Nanobody replacements against a ribonuclease P protein

A phenylalanine in the N-terminal loop stands out in this otherwise largely helical site on the ribonuclease P protein component from Alphaproteobacteria. The structures and binding effects described here are all computed rather than measured, and may be mistaken.

Target: MFMPILLQSIKKRIDFLRISKVGRKKFTKGFILQKVKRNDSSNTYLNKDFARVGLTVTKKVGTAVVRNKIKRRLRSLSNEILTNVGKKNYDYVIIANKKAAVMKYQELKEDLINAIK

Starting nanobody: EVQLVESGGGVVQPGGSLRLSCAASGFNIEFHGMSWVRQAPGKGPEWVSYIGILDANIRYADSVKGRFTISRDNSKNTLYLQMNSLRPEDTALYYCAKPLSENNYLSFDLSSQGTLVTVSS

Structure prediction before any mutation:
């Protein structure tokens, strides 16, 4: 059996801001994918064997029910796809719009795979 | 509609080779991991090989490693299994399968009917 790569959550605002400023962007129907290789300037244990993912679902997207649905779908999607094809030492941010709540999961999956290529 | 149809089975002597094909219709093979599975007479299914999305995470069962090669051609929407140095214990019904999810690739939500491979002298 193979081991998928580790996928950690991005939680700190400064990381989201950095990725937003310098990350490469791919636009899809239900979300924007940002990606950037992490800089190794930190002198902590530089674990390059993992990817990180952040989700951005703003209040402008919809109600709390709609936003929570989008978060569940995109978390499931990122866990399925990025653990298999994400690049070690990369940060990813998925910026959702409201279509992510109603698109077929398979459509979101195909769009993410194409955006990662 | 949504189908997997395999071909290429047959009778071959030990040491011989066969190439199995699995054509998909109703979905794009490109966006799924794919497996080959075999079932010998009177036995349960045995996973044989896997190729992940973007051709990542290619794996083989220990019993076929070094002899079998999984591949696919997304433009033909077709999965392949090249089987070399065949042995009598490779005799089985071979089928291809689409996983339930990329993280649960040993559970399948679609499989083909199977093509018989018989290895005997």
């Amino acid at each position: 059996m193979f081991m998928p790569i580790l996928l950690q959550s991005i939680k700190k605002r400064i990381d989201f801001l950095r990725i937003s400023k310098v990350g490469r962007k791919k636009f899809t129907k239900g979300f924007i994918l940002q990606k950037v290789k992490r800089n190794d300037s930190s002198n902590t244990y530089l674990n390059k064997d993992f990817a990180r993912v952040g989700l951005t679902v703003t209040k402008k997207v919809g109600t709390a029910v709609v936003r929570n649905k989008i978060k569940r779908r995109l978390r499931s999607l990122s866990n399925e796809i990025l653990t298999n094809v994400g690049k070690k030492n990369y940060d990813y941010v998925i910026i959702a719009n409201k279509k992510a709540a109603v698109m077929k999961y398979q459509e979101l999956k195909e769009d993410l795979i194409n955006a990662i290529k | 509609e949504v189908q997997l149809v395999e071909s290429g089975g047959g009778v071959v002597q030990p040491g011989g080779s066969l190439r199995l094909s699995c054509a998909a219709s109703g979905f794009n093979i490109e966006f799924h991991g794919m497996s080959w599975v075999r079932q010998a007479p009177g036995k349960g299914p045995e996973w044989v090989s896997y190729i992940g999305i973007l051709d990542a995470n290619i794996r083989y069962a220990d019993s076929v490693k070094g002899r079998f090669t999984i591949s696919r051609d997304n433009s033909k929407n077709t999965l392949y299994l090249q089987m070399n140095s065949l042995r009598p214990e490779d005799t089985a019904l071979y089928y291809c399968a689409k996983p339930l999810s990329e993280n649960n690739y040993l559970s399948f939500d679609l499989s083909s009917q199977g093509t018989l491979v018989t290895v005997s002298s």

Numbering runs sequentially along each chain, with no antibody scheme. Besides Met1 and Phe2, the target offers hydrophobic Ile81, Val85 and Ile113, a polar stretch including Glu80 and Asn84, and charged Lys109 and Lys117. Every replacement is in the binder, and each mutant is built from and compared with the best design so far.

1. In p.Phe31Tyr, p.Tyr105Pro and p.Leu106Ile, the original Phe31 lies against target Glu110, Ile113 and Asn114, Tyr105 against Met1 and Phe2, and Leu106 against Met1. Following these replacements, predicted binding is enhanced, and all three are kept. Tyr31 retains the packing and adds a hydrogen bond to target Asn114, while Pro105 meets Phe2 and Ile106 meets Met1. Binder Asn103 trades two hydrogen bonds for packing against target Glu80. The added hydroxyl and rigid proline may both help, but their effects cannot be separated here.

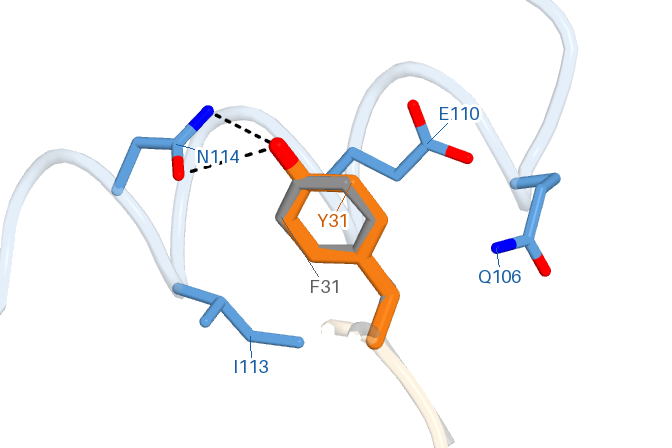
Replacement p.Phe31Tyr, with the old side chain gray, the new one orange, and target Gln106, Glu110, Ile113 and Asn114 blue. The close-ups each come from a single predicted structure, whose polar contacts are dashed; the description keeps to bonds found in a majority of the models.

2. The replacement p.Asn103Gly removes the side chain resting on target Glu80. Carrying it, the modelled complex appears less stable. Glycine only grazes target Phe2 and Asn84, and binder Glu102 loses its backbone hydrogen bond to Glu80, suggesting that asparagine helps position this loop.

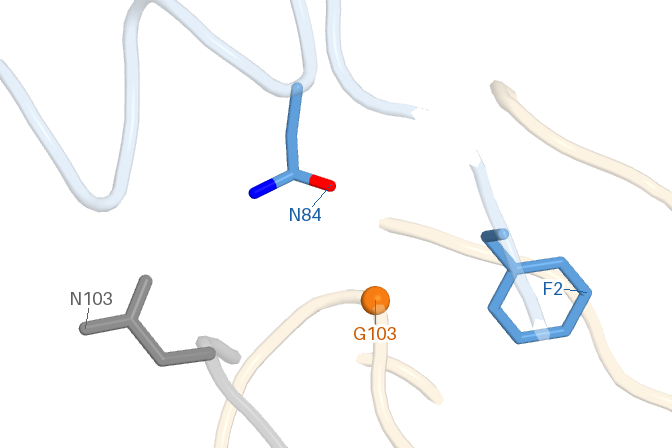
Replacement p.Asn103Gly near target Phe2 and Asn84, with the old binder superposed on the new pose.

3. Together, p.Asn104Asp and p.Phe108Tyr alter residues with no lasting target contact. This form is predicted to grip more tightly, and both are retained. Neither new residue engages the target, but binder Asn103 regains its hydrogen bond to target Asn84, so the benefit may come through loop shape.

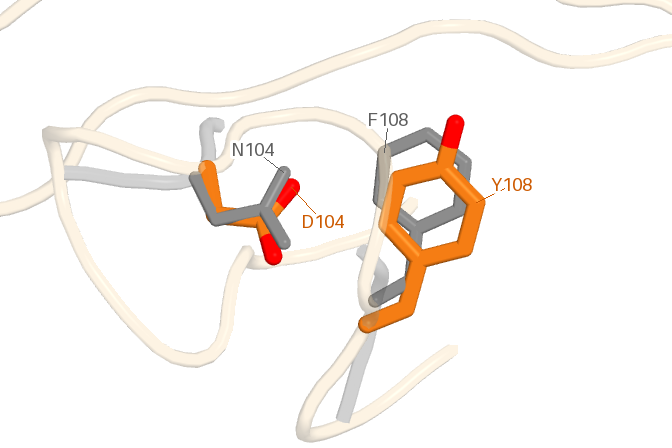
Replacements p.Asn104Asp and p.Phe108Tyr, with no target residue near enough to draw.

4. The reversion p.Ile106Leu changes a residue that now has no consistent target partner. Following it, predicted binding is greatly reduced. Leucine finds no partner either, yet binder Tyr31 and Glu102 lose their backbone hydrogen bonds to target Lys109 and Glu80. Isoleucine, which branches nearer the backbone, perhaps braces the loop.

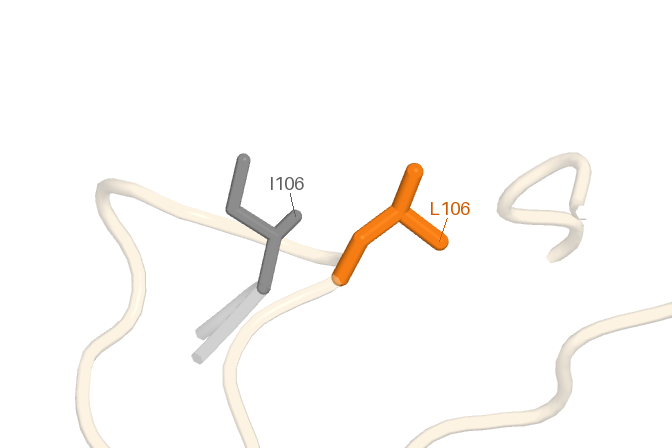
Replacement p.Ile106Leu, with the old binder superposed on the new pose and no target residue in range.

5. With p.Pro105Trp, a large aromatic replaces the proline lying against target Phe2. The complex carrying it is predicted to be less stable. Tryptophan reaches both Met1 and Phe2, but binder Glu102 stops packing against target Lys109. Proline's backbone restraint probably matters more than extra surface.

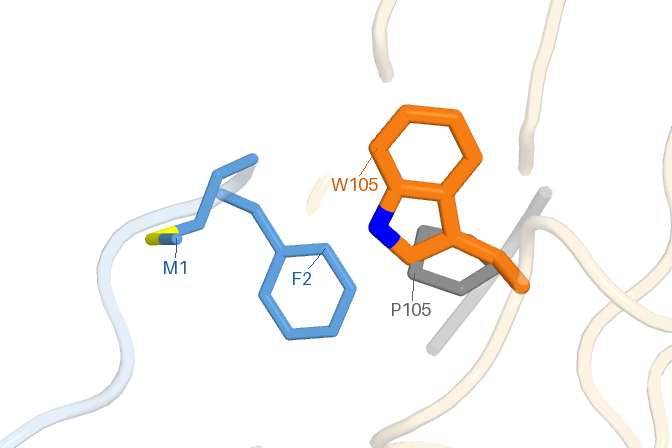
Replacement p.Pro105Trp beside target Met1 and Phe2.

6. Next come p.Ile53Glu, p.Ser101Gly and p.Glu102Gly. Ile53 sits on target Ile81, Val85 and Ile113, Ser101 brushes Glu80, and Glu102 makes a salt bridge with Lys109. This form is expected to grip far less tightly. No reliable pose emerges, but charge on a hydrophobic patch, a lost salt bridge and a looser loop could each contribute.

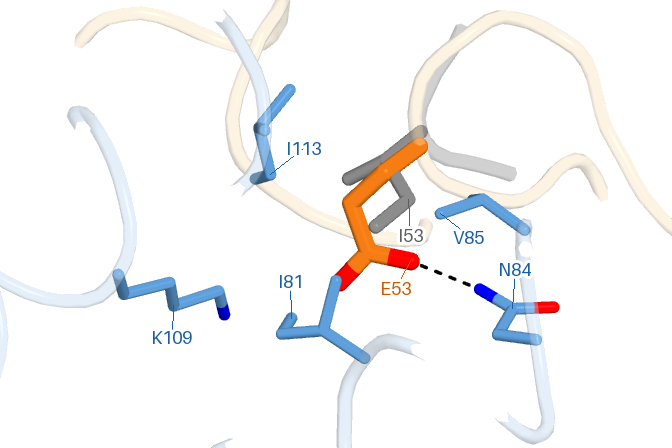
Replacement p.Ile53Glu among target Ile81, Val85 and Ile113.

7. The set p.Ile53Met, p.Asn103Tyr and p.Pro105His alters the same isoleucine, the asparagine bonded to target Thr83, Asn84 and the Asn79 backbone, and the proline on Phe2. Following these replacements, computed binding falls steeply. The binder's placement is uncertain, though tyrosine seems unlikely to reproduce the small amide's hydrogen bonds.

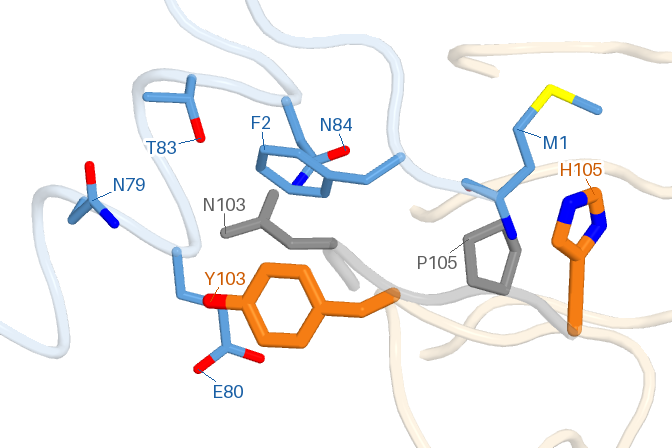
Replacements p.Asn103Tyr and p.Pro105His near target Phe2, Asn79, Thr83 and Asn84.

8. In p.Asn103Phe, p.Pro105Tyr and p.Ile106Gly, that asparagine and proline change alongside Ile106, which lacks a steady contact. Carrying these, the modelled complex appears much less stable. Phe103 lies against target Phe2, Pro4 and Thr83, and Tyr105 against Met1, while binder Ile53 and Glu102 lose their hold on target Ile81 and Glu80. The new packing apparently cannot compensate for lost hydrogen bonds and loop support.

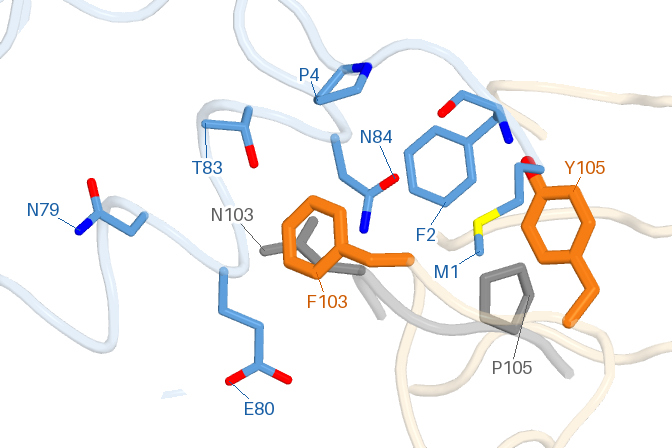
Replacements p.Asn103Phe and p.Pro105Tyr near target Met1, Phe2, Pro4 and Thr83.

9. The pair p.Asn57Gly and p.Pro105Tyr replaces an asparagine hydrogen-bonded to the target Asn84 backbone and the proline on Phe2. This form has a much weaker predicted grip. Gly57 merely skims target Phe2, and Tyr105 holds no contact, so losing both attachments is the likely cause.

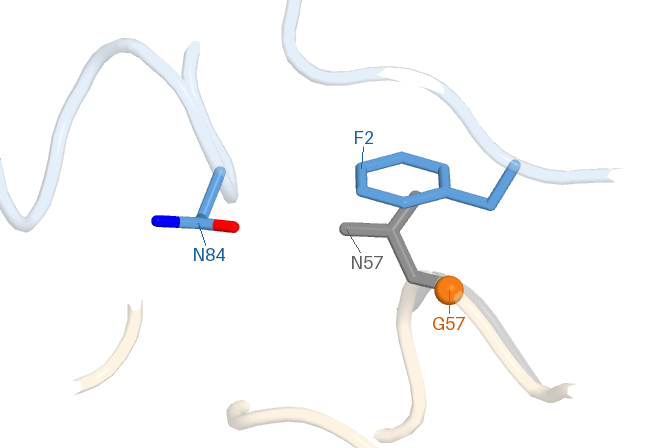
Replacement p.Asn57Gly beside target Phe2 and Asn84.

10. With p.Tyr31Leu and p.Ile53Val, two side chains that share target Ile113 become smaller. Following this, predicted binding is sharply reduced, with no dependable pose. Leucine cannot supply tyrosine's hydrogen bond to target Asn114, and valine may underfill the hydrophobic patch.

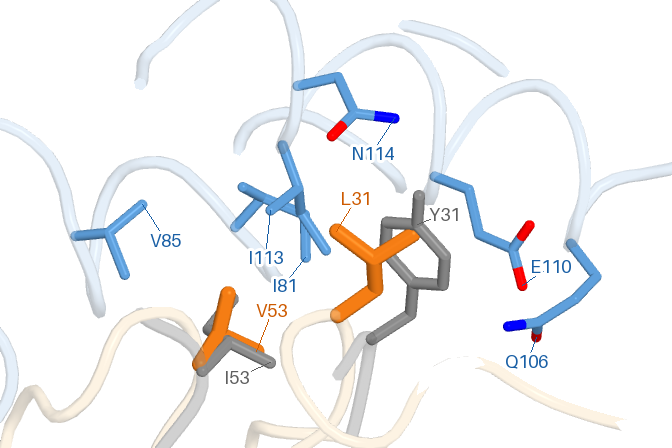
Replacements p.Tyr31Leu and p.Ile53Val near target Ile81, Val85, Ile113 and Asn114.

11. The set p.Glu30Asp, p.Tyr31Arg and p.Asn57Leu changes the salt-bridge partner of target Lys117 and hydrogen-bond partners of Asn114 and Asn84. Carrying these, the complex is computed to be far less stable, and its geometry is unresolved. A shorter acid, a missing ring and a lost amide are all plausible causes.

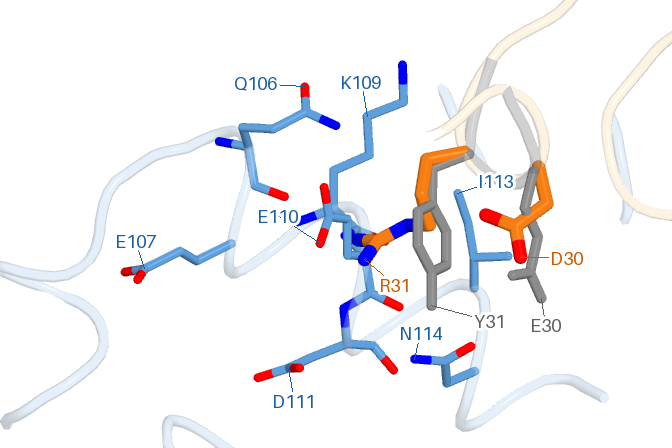
Replacements p.Tyr31Arg and p.Glu30Asp, superposed on the earlier pose, near target Glu110, Ile113 and Asn114.

12. In p.Arg59Pro, p.Asn103Asp and p.Pro105Ala, two residues touching target Phe2 change along with the amide bonded to Asn79, Thr83 and Asn84. This form is predicted to hold far more weakly and cannot be placed reliably. Aspartate's inability to donate side-chain hydrogen bonds may matter, as may proline distorting the strand at binder position 59.

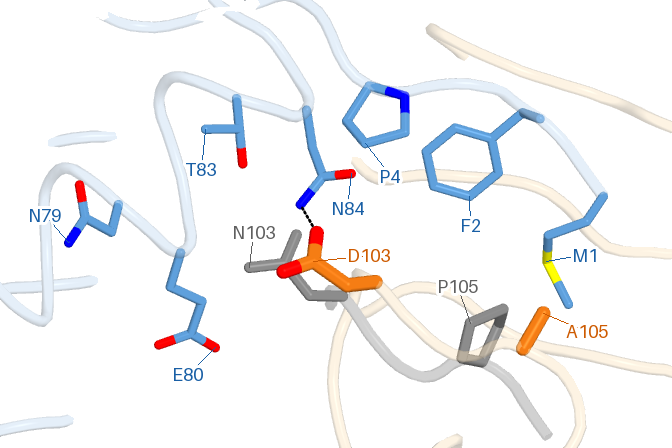
Replacements p.Asn103Asp and p.Pro105Ala near target Phe2, Asn79, Thr83 and Asn84.

13. The pair p.His32Asp and p.Ala56Met replaces a histidine hydrogen-bonded to target Gln106 and an alanine grazing Asn84 and Val85. Following both, modelled binding is greatly reduced. Asp32 gains a salt bridge with target Lys109 and Met56 leans on Val85, but binder Glu102 and Ile53 lose packing against Lys109 and Ile81. The newcomers may displace better contacts.

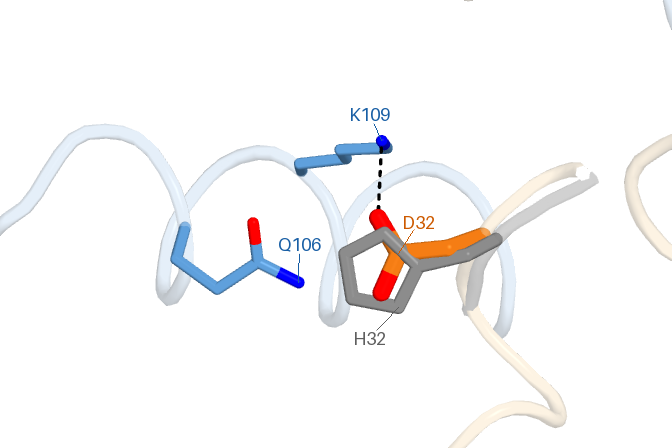
Replacement p.His32Asp beside target Gln106 and Lys109.

14. The set p.Asn57Gly, p.Ser101Gly and p.Glu102Asp shortens residues that respectively bond to target Asn84, brush Glu80 and pair with Lys109. Carrying these, the predicted complex appears far less stable. Asp102 turns to target Phe2 and Asn84, abandoning the salt bridge, and the glycines touch little. Aspartate may be too short, although added flexibility could also explain the shift.

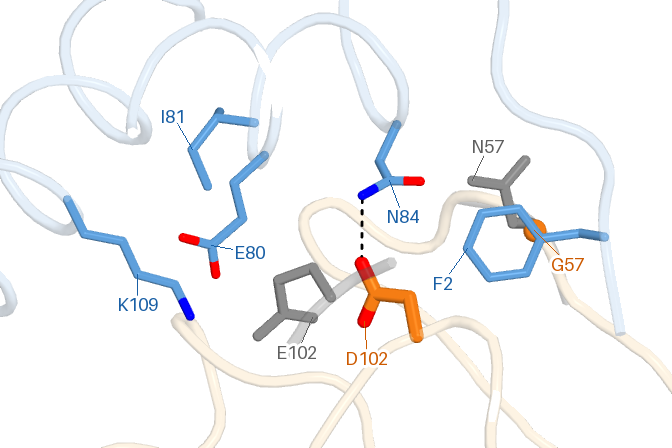
Replacements p.Glu102Asp and p.Asn57Gly near target Phe2, Glu80, Asn84 and Lys109.

15. Alone, p.Pro105Tyr restores the starting residue where proline meets target Phe2. This form is expected to grip less tightly. Tyrosine only brushes target Met1 and Phe2, although binder Arg59 picks up Met1. As with tryptophan, a large ring seems a poor exchange for proline's rigidity.

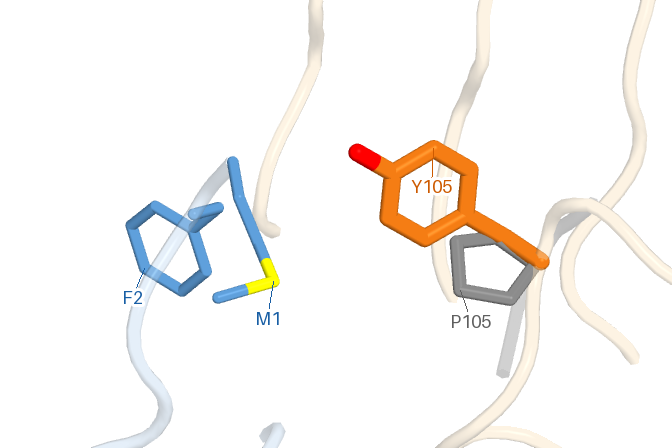
Replacement p.Pro105Tyr beside target Met1 and Phe2.

16. The replacement p.Leu54Asp puts an acid where leucine rests on target Val85, Ile113 and Lys117. Following it, predicted binding drops heavily, leaving no trustworthy pose. Despite the nearby lysine, stripping water from a carboxylate on this hydrophobic surface is probably too costly.

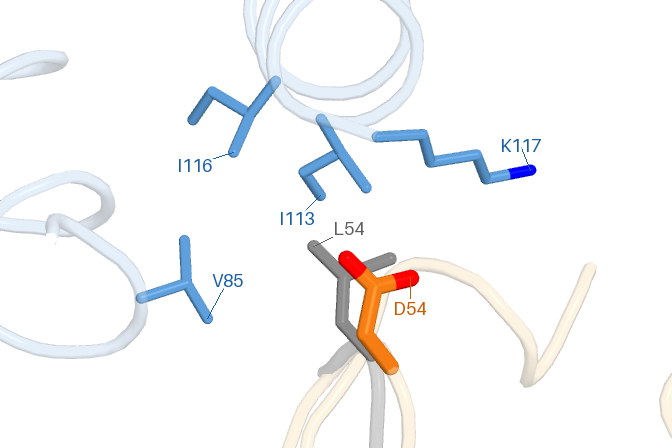
Replacement p.Leu54Asp, superposed on the earlier pose, near target Val85, Ile113, Ile116 and Lys117.

17. Together, p.Tyr31Asn, p.Arg59Tyr and p.Glu102Arg alter partners of target Ile113, Phe2 and Lys109, respectively. Carrying these, the computed complex appears much less stable and has no well-defined arrangement. Possible reasons include lost aromatic packing at binder position 31 and repulsion between the new arginine and target Lys109.

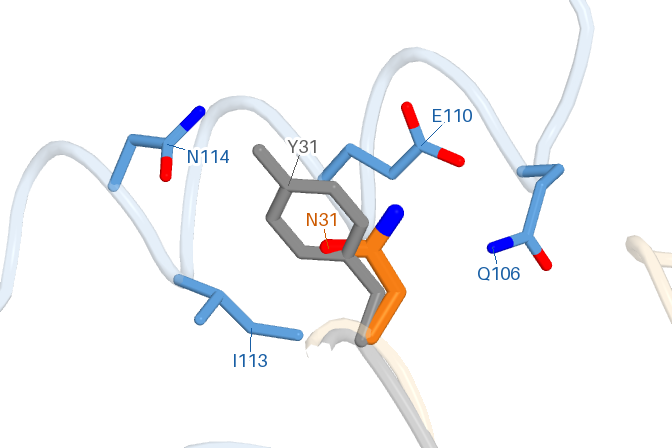
Replacement p.Tyr31Asn, superposed on the earlier pose, near target Glu110, Ile113 and Asn114.

18. With p.Leu100Lys, a charged residue replaces a leucine that has no persistent target contact. This form is predicted to grip more tightly and is carried forward. Lysine makes no steady contact either, so the contacts do not explain the gain.

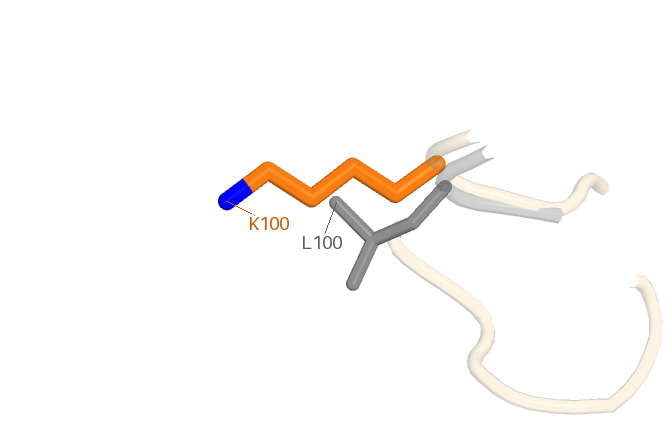
Replacement p.Leu100Lys, with no target residue near enough to draw.

19. In p.Glu30Asp, p.Tyr50Ile and p.Ile53Met, the old residues engage target Lys117, Phe2 and the hydrophobic patch, respectively. Following these replacements, predicted binding is strongly reduced, and no pose is convincing. Altered reach or shape at any of the three could be responsible.

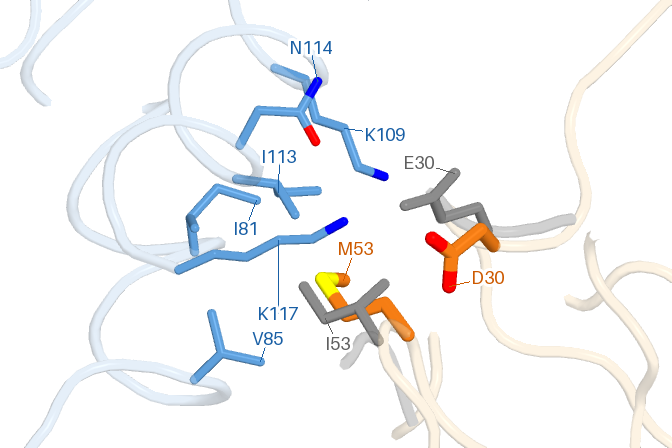
Replacements p.Ile53Met and p.Glu30Asp near target Ile81, Val85, Ile113 and Lys117.

The best design overall is mutant 18, combining p.Phe31Tyr, p.Leu100Lys, p.Asn104Asp, p.Tyr105Pro, p.Leu106Ile and p.Phe108Tyr. It is predicted to bind far better than the starting nanobody, with a confidently modelled interface.

Final nanobody: EVQLVESGGGVVQPGGSLRLSCAASGFNIEYHGMSWVRQAPGKGPEWVSYIGILDANIRYADSVKGRFTISRDNSKNTLYLQMNSLRPEDTALYYCAKPKSENDPISYDLSSQGTLVTVSS

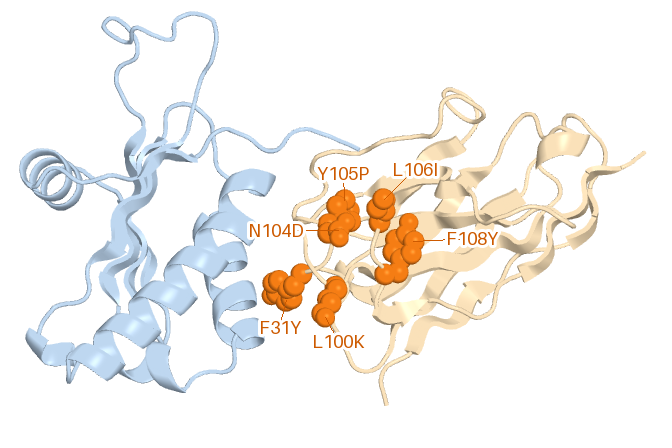
The whole final complex, with the target pale blue, the binder pale orange, and side chains differing from the start as orange spheres.

The predictions favor aliphatic side chains at binder positions 53 and 54 over target Ile81, Val85 and Ile113, with tyrosine at 31 reaching Asn114. Around this patch, they favor binder glutamates at 30 and 102 for target Lys117 and Lys109, and asparagines at 57 and 103 for hydrogen bonds around target Asn84. Binder Tyr50 and Arg59 cover target Phe2, while binder Trp47 and Pro105 meet Met1 in the final model. Many of these preferences rest on combined replacements and remain tentative.

Single replacements give firmer support to binder Leu54, Lys100, Asn103, Pro105 and Ile106, so even positions without steady contacts count. The predictions argue against charge on the hydrophobic patch, large aromatics at 105, leucine at 106, and glycine in place of the hydrogen-bonding asparagines.